The target is a DUF6891 domain-containing protein from Bacillota.

Target sequence: MEWKSKIKNKCCADELEEMIVNYIKAGFLSNDNILKECEYYIKDFYRNECDNITKDDLIEIIEAFCKEFQNTGNQENFLKLDFTFHSLMKHGIVALHYAGYTQSDGFTDCNEVANWLEEKGENIVGCCFYTQQDLEHILHEDTTSLYISFGNYFENPTAEQIGQIIVDELSTIGFCIQWDKTANTKIAIKNFKWDKYYTDNK

Starting nanobody, numbered sequentially along the chain: ELQLVESGGGLVQAGGSLTVSCAASGRVYRIIISGWSRQAPGKERELVAVIVGISGTYYADTVKGRFTISRDNAKNTLYLQMNSLKPEDTAMYYCAALLSGSSGKTYWGQGTQVTVSG

In silico complex, binder last:
């Protein structure tokens, strides 16, 4: 790849490539947002290593990788997941896609959303989410399962009761679920094929 | 960092309609909740409508059925369509958003005035 020759450190070039491919395959960011993240990443971590790579180079890389890696089709699996997340919020369960990078980040994001909604009179009893890391494990083919973290905000419903609501909703839409029924483990959506791509609608 | 700029406010007759807009710039892809609040003179700011994540919408009871919140991701713009306006809807309308990782910091616009005459 011609652009990699502009980067002194091969590990930095490989990391930038992986980051762009992950964003494209995840399908949550527009090309412009991917470009902005690349520019932040280079500035913060690789200034001396990436002096020769231009904004136009990044645009060309992103466009080329979209052609190669962007998902196609009807997004059936993502739309089923999103429908379920919408339904869970009617049960007072905050449900966030692609929440933070780590599990701790995801819980923090859910807590902040719950605080907003509770200040406005909504009764929020729990949360669920998957992180950027959870999704990256599917994109890298490390697993075929999408793991869902969850929790409760009050003594009742318990965390296990929240987990059971999540499992019931996911099962109703047709997902295959594995969970040991304890709050100590994540809910696994088995054999999950990630099929989202970026659109201006979602 | 996020910046929010409202527009579209104005004077409208009771029973009329108006759309207000909120243009967002900065790390817009990190928004995890966004919405509209309003503040009438001498009153506390109150939530009007929100979008949670990608899809979940919530409305205050006082506006449910009359107001619609929506988002145009291509323009990074949040809209509030206000129908069947009443004099009690008169307020400064503020756009607000929360970013992932902001430790609860709410970003606010400067507001746009909506006045519903009688």
């Amino acid at each position: 790849m011609e652009w990699k020759s502009k980067i002194k450190n091969k590990c930095c070039a490989d990391e930038l490539e992986e980051m762009i491919v992950n964003y494209i395959k995840a399908g949550f960011l527009s090309n412009d947002n991917i470009l902005k993240e690349c520019e932040y990443y280079i500035k913060d971590f690789y200034r001396n290593e990436c002096d020769n790579i231009t904004k136009d180079d990044l645009i060309e890389i992103i466009e080329a990788f979209c052609k190669e890696f962007q998902n196609t089709g009807n997004q059936e699996n993502f739309l089923k997941l999103d429908f379920t997340f919408h339904s869970l919020m009617k049960h007072g369960i905050v449900a966030l896609h692609y929440a933070g990078y780590t599990q701790s980040d995801g819980f923090t994001d859910c807590n902040e959303v719950a605080n907003w909604l509770e200040e406005k009179g909504e009764n929020i009893v729990g949360c669920c989410f998957y992180t950027q890391q959870d999704l990256e494990h599917i994109l890298h083919e490390d697993t075929t399962s999408l793991y869902i973290s969850f929790g409760n905000y009050f003594e009742n419903p318990t965390a296990e009761q929240i987990g059971q609501i999540i499992v019931d909703e996911l099962s109703t839409i047709g997902f295959c679920i594995q969970w040991d029924k304890t709050a100590n483990t994540k809910i696994a959506i088995k054999n999950f094929k990630w099929d989202k791509y970026y659109t201006d609608n979602k | 960092e996020l910046q929010l700029v409202e527009s579209g406010g104005g004077l409208v007759q009771a029973g009329g309609s108006l759309t207000v807009s909120c243009a967002a710039s900065g790390r817009v892809y990190r928004i995890i909740i966004s919405g509209w609040s309003r503040q009438a003179p001498g009153k506390e700011r109150e939530l009007v409508a929100v979008i949670v994540g990608i899809s979940g919408t919530y409305y205050a009871d006082t506006v449910k059925g009359r107001f619609t919140i929506s988002r145009d991701n291509a323009k990074n713009t949040l809209y509030l369509q206000m129908n069947s306006l009443k004099p009690e809807d008169t307020a400064m309308y503020y756009c607000a958003a929360l970013l992932s990782g902001s430790s609860g910091k709410t970003y606010w616009g400067q507001g746009t005035q909506v006045t519903v005459s009688g």

All structures and changes in binding here are predictions, not measurements.

Problem: The starting design is the first template. Its R27 and Y29 both bond to target E37, G35 grazes target W116, and L98 lies against target E112 and W116. What does R27L/Y29I/G35R/L98I do?

Solution: It is predicted to impair binding severely, and the binder cannot be placed reliably. Neither leucine nor isoleucine can replace the polar bonds to target E37, but no single mutation can be blamed.

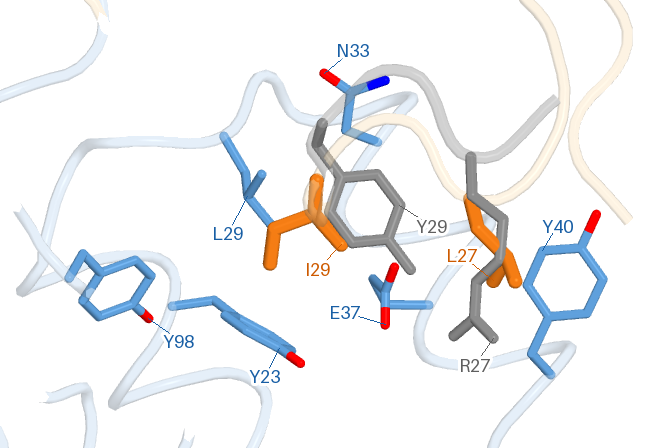
Y29I and R27L near target N33, E37 and Y40, with old side chains gray, new ones orange and target residues blue. The close-ups each come from a single predicted structure, whose polar contacts are dashed; the text goes by what most predictions agree on, which may be fewer bonds.

Problem: In CDR2, V52 nestles among target M89, V113 and L117. How does V52L fare?

Solution: The variant is predicted to bind much worse. Leucine keeps target M89 and L117 but loses V113, suggesting that this hydrophobic patch fits the shorter valine better.

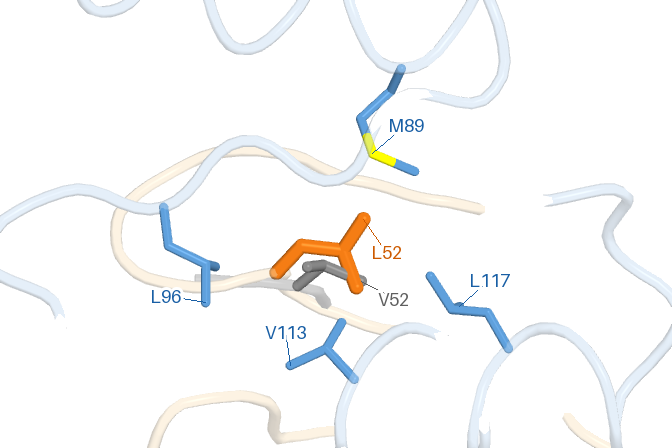
V52L beside target M89, V113 and L117.

Problem: Binder I33 contacts target V113, W116 and L117, while binder T106 hydrogen-bonds to that tryptophan. What follows from I33Y/T106A?

Solution: The predicted effect is strongly negative. Tyrosine keeps the same neighbors, while alanine cannot make the hydrogen bond. Either crowding or the missing hydroxyl could be responsible.

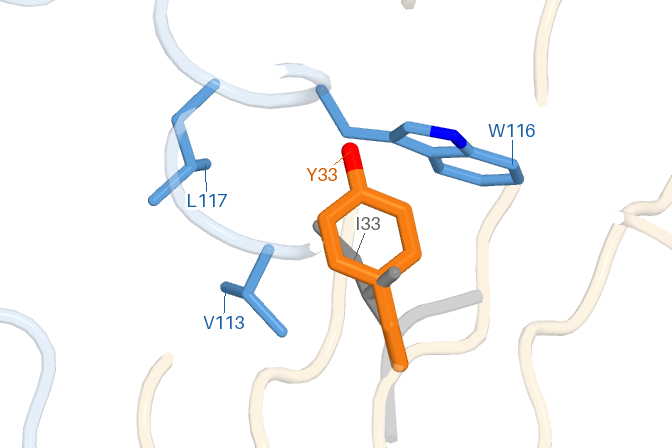
I33Y against target V113, W116 and L117.

Problem: In CDR1, R27 forms a salt bridge with target E37 and leans on target Y40, while S34 brushes target W116. What is expected of R27Y/S34E?

Solution: The pair is expected to hurt. Neither new residue holds a steady contact, and binder Y29 loses its hydrogen bond to target E37, so the loop may sit less snugly.

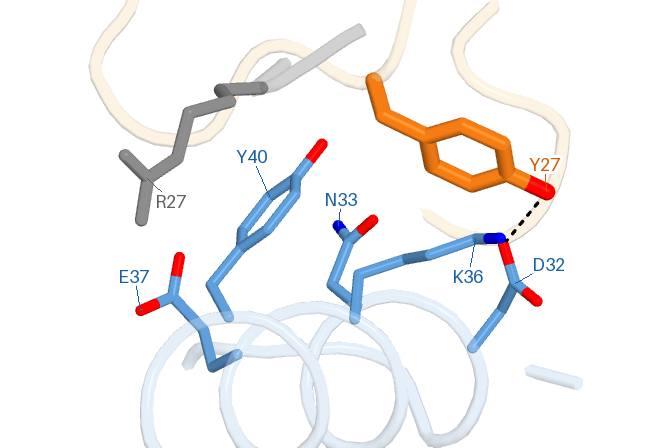
R27Y near target E37 and Y40.

Problem: Binder S34 and A97 are both at the fringe of target W116. What happens with S34R/A97P?

Solution: This is predicted to destabilize the complex greatly, leaving no dependable binding geometry. Arginine may be too bulky here, or proline may distort the base of CDR3.

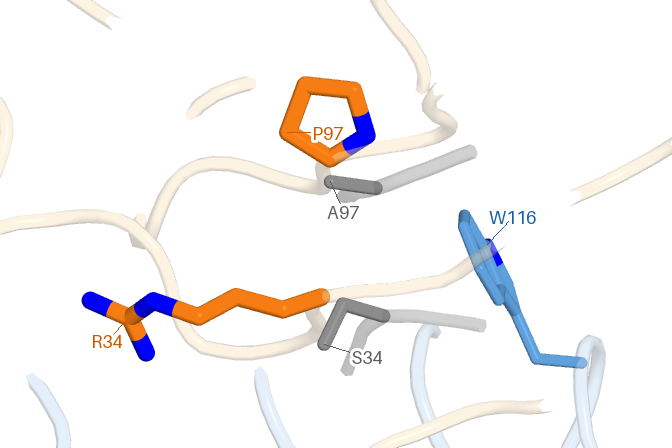
S34R and A97P near target W116.

Problem: Binder R27 pairs with target E37, V28 skims target N33, A96 rests on target W116, and S100 hydrogen-bonds to target D109. How does R27K/V28L/A96P/S100N compare?

Solution: It is predicted to bind far worse, with no trustworthy placement. Proline removes a backbone hydrogen-bond donor and may disturb CDR3, but the mutations cannot be separated.

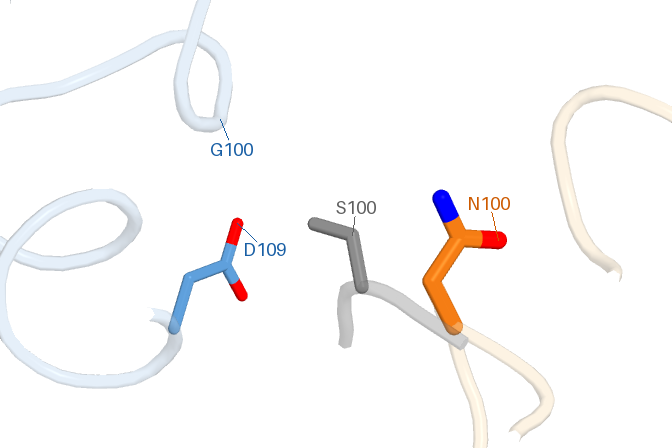
S100N near target G100 and D109, with the variant laid onto the template's pose.

Problem: Binder G53 grazes target L96, and Y58 covers target M89, L117 and E122. Binder S55 and S100 hydrogen-bond to target D82 and D109, respectively. What about G53F/S55N/Y58V/S100Y?

Solution: The set is expected to hurt badly. The modelled arrangement is too uncertain to show why, though rings replacing small residues could crowd the interface.

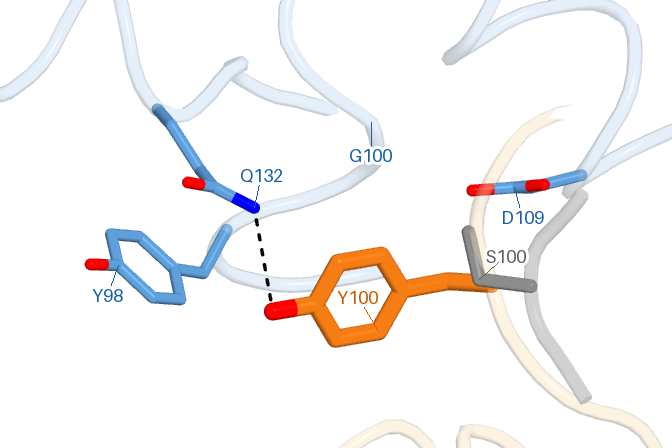
S100Y near target Y98, G100, D109 and Q132.

Problem: Binder S34 makes only glancing contact with target W116. What does S34A do?

Solution: It is predicted to improve binding and becomes the template. Alanine still just grazes the tryptophan, but binder R30 gains a salt bridge to target E37, and framework L47 gains contact with target E119 and a backbone hydrogen bond to target K120. The benefit is probably indirect, through how the binder settles.

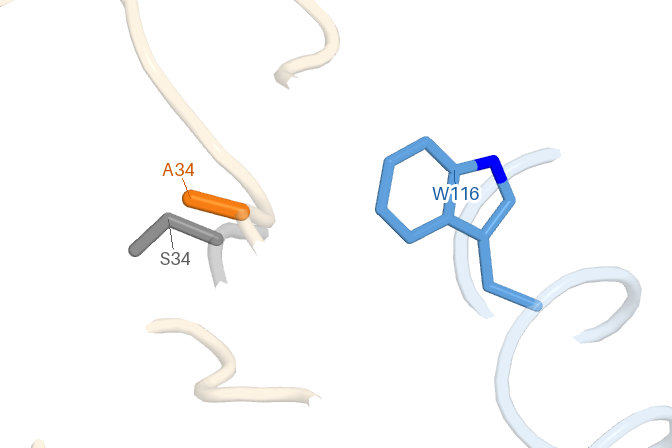
S34A beside target W116.

Problem: Binder I54 now rests against target K202, and T106 only brushes target W116. How does I54Y/T106N fare?

Solution: The predicted effect is large and negative. Tyrosine adds target F28 and H97, and asparagine hydrogen-bonds to target W116, but binder R30 loses its salt bridge, and binder L47 and Y58 lose some packing. The local gains may come at the expense of overall fit.

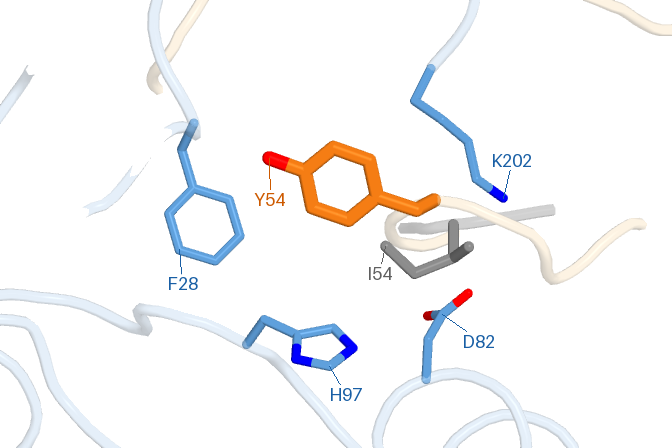
I54Y among target F28, H97 and K202.

Problem: Binder I32 meets target D109 and V113, I54 meets target K202, Y58 spans target L117, K120 and E122, and L98 touches target E112 and W116. What comes of I32F/I54T/Y58K/L98I?

Solution: The variant is predicted to bind much worse. No reliable arrangement emerges, so contacts cannot explain the result.

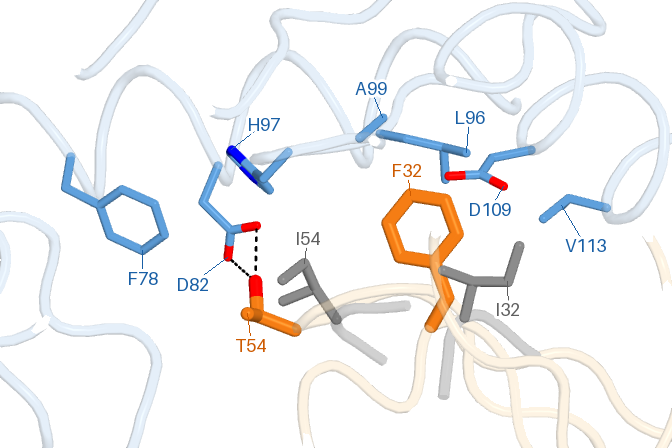
I32F and I54T near target F78, H97, D109 and V113.

Problem: Binder G26 and Y59 skim target K36 and K120, respectively. Binder R30 pairs with target E37, and L98 lies on target E112 and W116. What does G26A/R30K/Y59H/L98D do?

Solution: It is predicted to impair binding. Binder D98 hydrogen-bonds to target W116, and the H59 backbone to target K120, but K30 loses the salt bridge. The aspartate also sits near target E112, so repulsion may contribute.

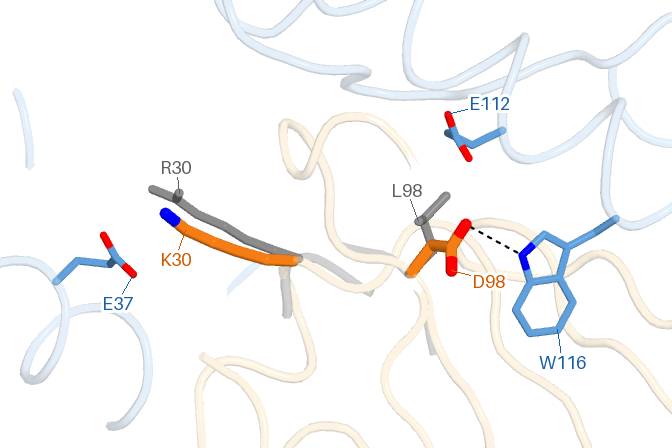
L98D and R30K with target E37, E112 and W116.

Problem: Binder R27 engages target E37 and Y40, and S55 now hydrogen-bonds to target H86. Does R27K/S55K matter?

Solution: Predicted binding is essentially unchanged, and the template stays. K27 keeps target Y40 without the salt bridge, and K55 merely grazes target H86. Neither original bond therefore seems essential.

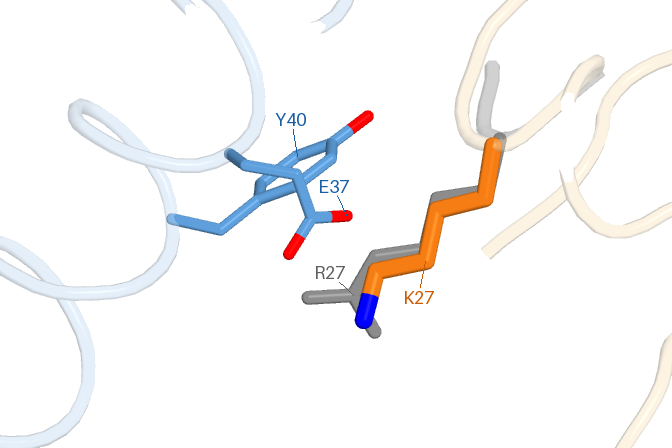
R27K beside target E37 and Y40.

Problem: Binder G26, G35 and Y59 lightly touch target K36, W116 and K120, respectively, and I54 leans on target K202. What is expected of G26I/G35L/I54T/Y59F?

Solution: These mutations are predicted to destabilize the complex severely, leaving its geometry uncertain. The glycines may occupy sites with little room for a side chain, though neither is tested alone.

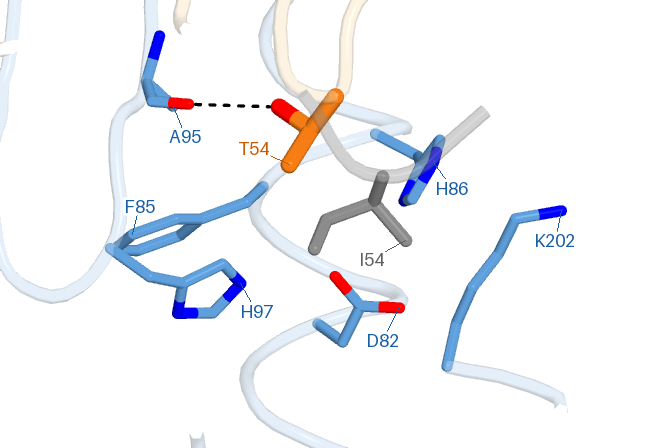
I54T near target D82, H86, H97 and K202.

Problem: In CDR3, S100 hydrogen-bonds to target D109 and the backbone of target G100. What happens with S100H?

Solution: The mutation is expected to hurt. Histidine touches target G100 and D105 and still bonds to D109, but the bond to the target backbone disappears, as does the one from binder G101 to target D109. Serine's small hydroxyl probably suits this polar network better.

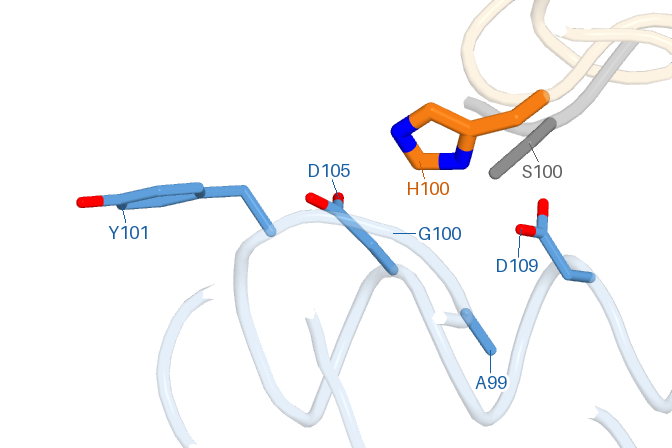
S100H among target G100, D105 and D109.

Problem: Binder V28 grazes target N33, and L98 sits against target E112 and W116. How does V28T/L98Y compare?

Solution: The pair is predicted to stabilize the complex and is carried forward. Binder Y98 lies against target D109 and E112 and hydrogen-bonds to D109, while T28 has no lasting contact. Tyrosine plausibly suits this acidic patch by donating a bond without adding negative charge, although its contribution is not isolated.

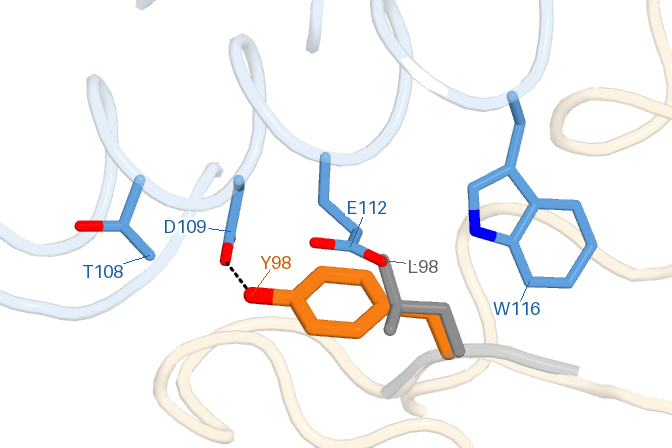
L98Y near target D109, E112 and W116.

Problem: Binder I32 contacts target D109 and V113, while G56 has no steady partner. What does I32M/G56Y do?

Solution: The predicted effect is neutral, so the template stays. Methionine shifts to target L96 and A99, and tyrosine reaches target H86 and M89. The contacts do not explain why the added packing brings no gain.

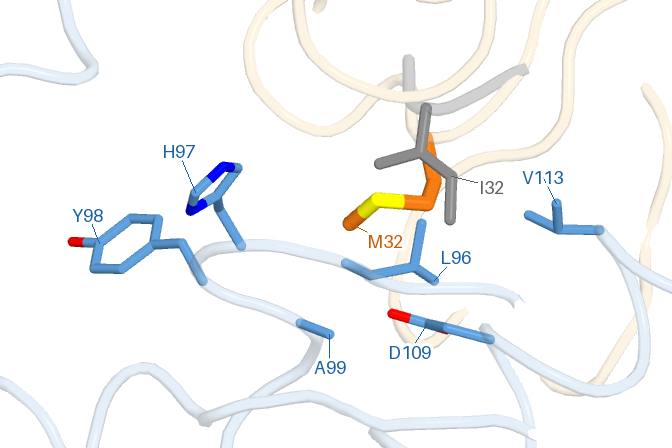
I32M among target L96, A99, D109 and V113.

Problem: Binder I32 and G56 are as before, Y58 lies across target L117, K120 and E122, and L99 skims target D109. What about I32M/G56Y/Y58D/L99R?

Solution: This variant is predicted to bind better and becomes the template. Binder D58 forms a salt bridge with target K120, despite nearby target E122. M32 meets target A99 and D109, Y56 covers target H86, M89 and K90, and R99 has no steady partner. Binder R30 trades target E37 for the backbone of target Y98 and G100. Since I32M/G56Y alone is neutral, the gain seems to need Y58D, L99R or both, perhaps through the new salt bridge.

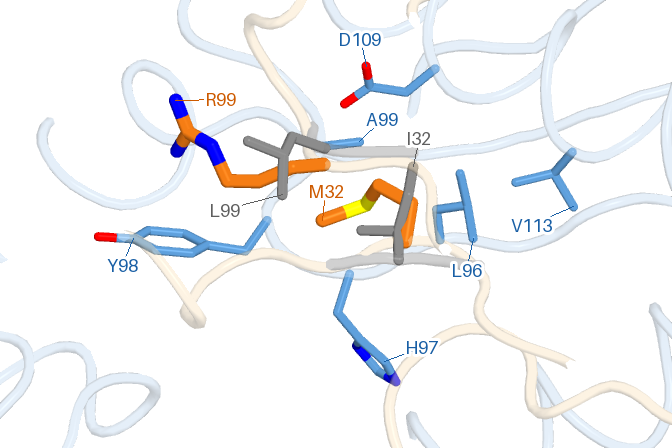
I32M and L99R with target Y98, A99, D109 and V113.

Problem: Binder R30 bonds to target Y98, G100 and Q132, A34 brushes target W116, S55 bonds to target H86, and Y56 covers target H86, M89 and K90. What follows from R30G/A34S/S55G/Y56F?

Solution: Binding is predicted to stay about level, and the template is retained. Phenylalanine keeps tyrosine's packing, while both glycines give up hydrogen bonds. Those bonds, and alanine at position 34, may be dispensable here, unless opposing effects cancel.

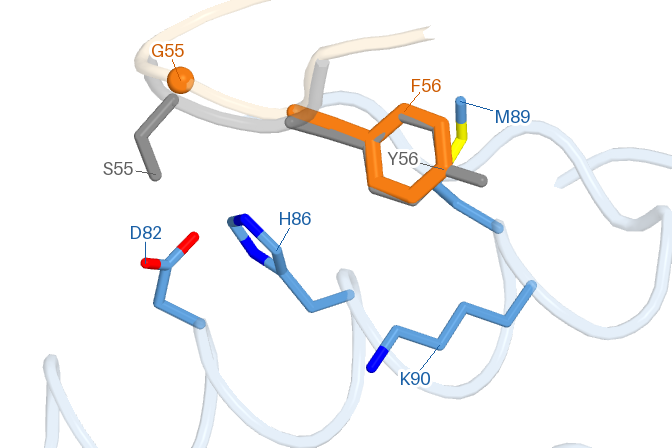
Y56F and S55G near target D82, H86, M89 and K90.

The best design carries V28T/I32M/S34A/G56Y/Y58D/L98Y/L99R. It is predicted to bind far better than the start, with a confidently modelled interface.

Final sequence: ELQLVESGGGLVQAGGSLTVSCAASGRTYRIMIAGWSRQAPGKERELVAVIVGISYTDYADTVKGRFTISRDNAKNTLYLQMNSLKPEDTAMYYCAAYRSGSSGKTYWGQGTQVTVSG

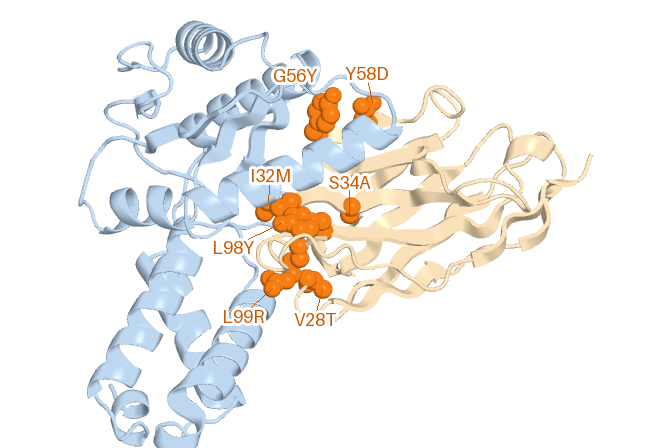
The final complex, with the target pale blue, the binder pale orange and side chains that differ from the start as orange spheres.

The predictions favor compact hydrophobic side chains at binder positions 33, 50, 52 and 96, covering target M89, V113, W116 and L117. Beside them, target D109 and E112 suit neutral hydrogen-bond donors, here binder Y98, S100 and T106. Binder R27 and Y29 cover the area around target E37, and position 34 does best when small. A ring at binder position 56 and an aspartate at 58, facing target K120, are supported only in combination.

The predictions argue against enlarging binder V52 or S100. Less certainly, since they come with other mutations, they also disfavor charge at position 34, bulk at 35, proline at 96 or 97, and an acid at 98. Extra contacts alone do not ensure better predicted binding.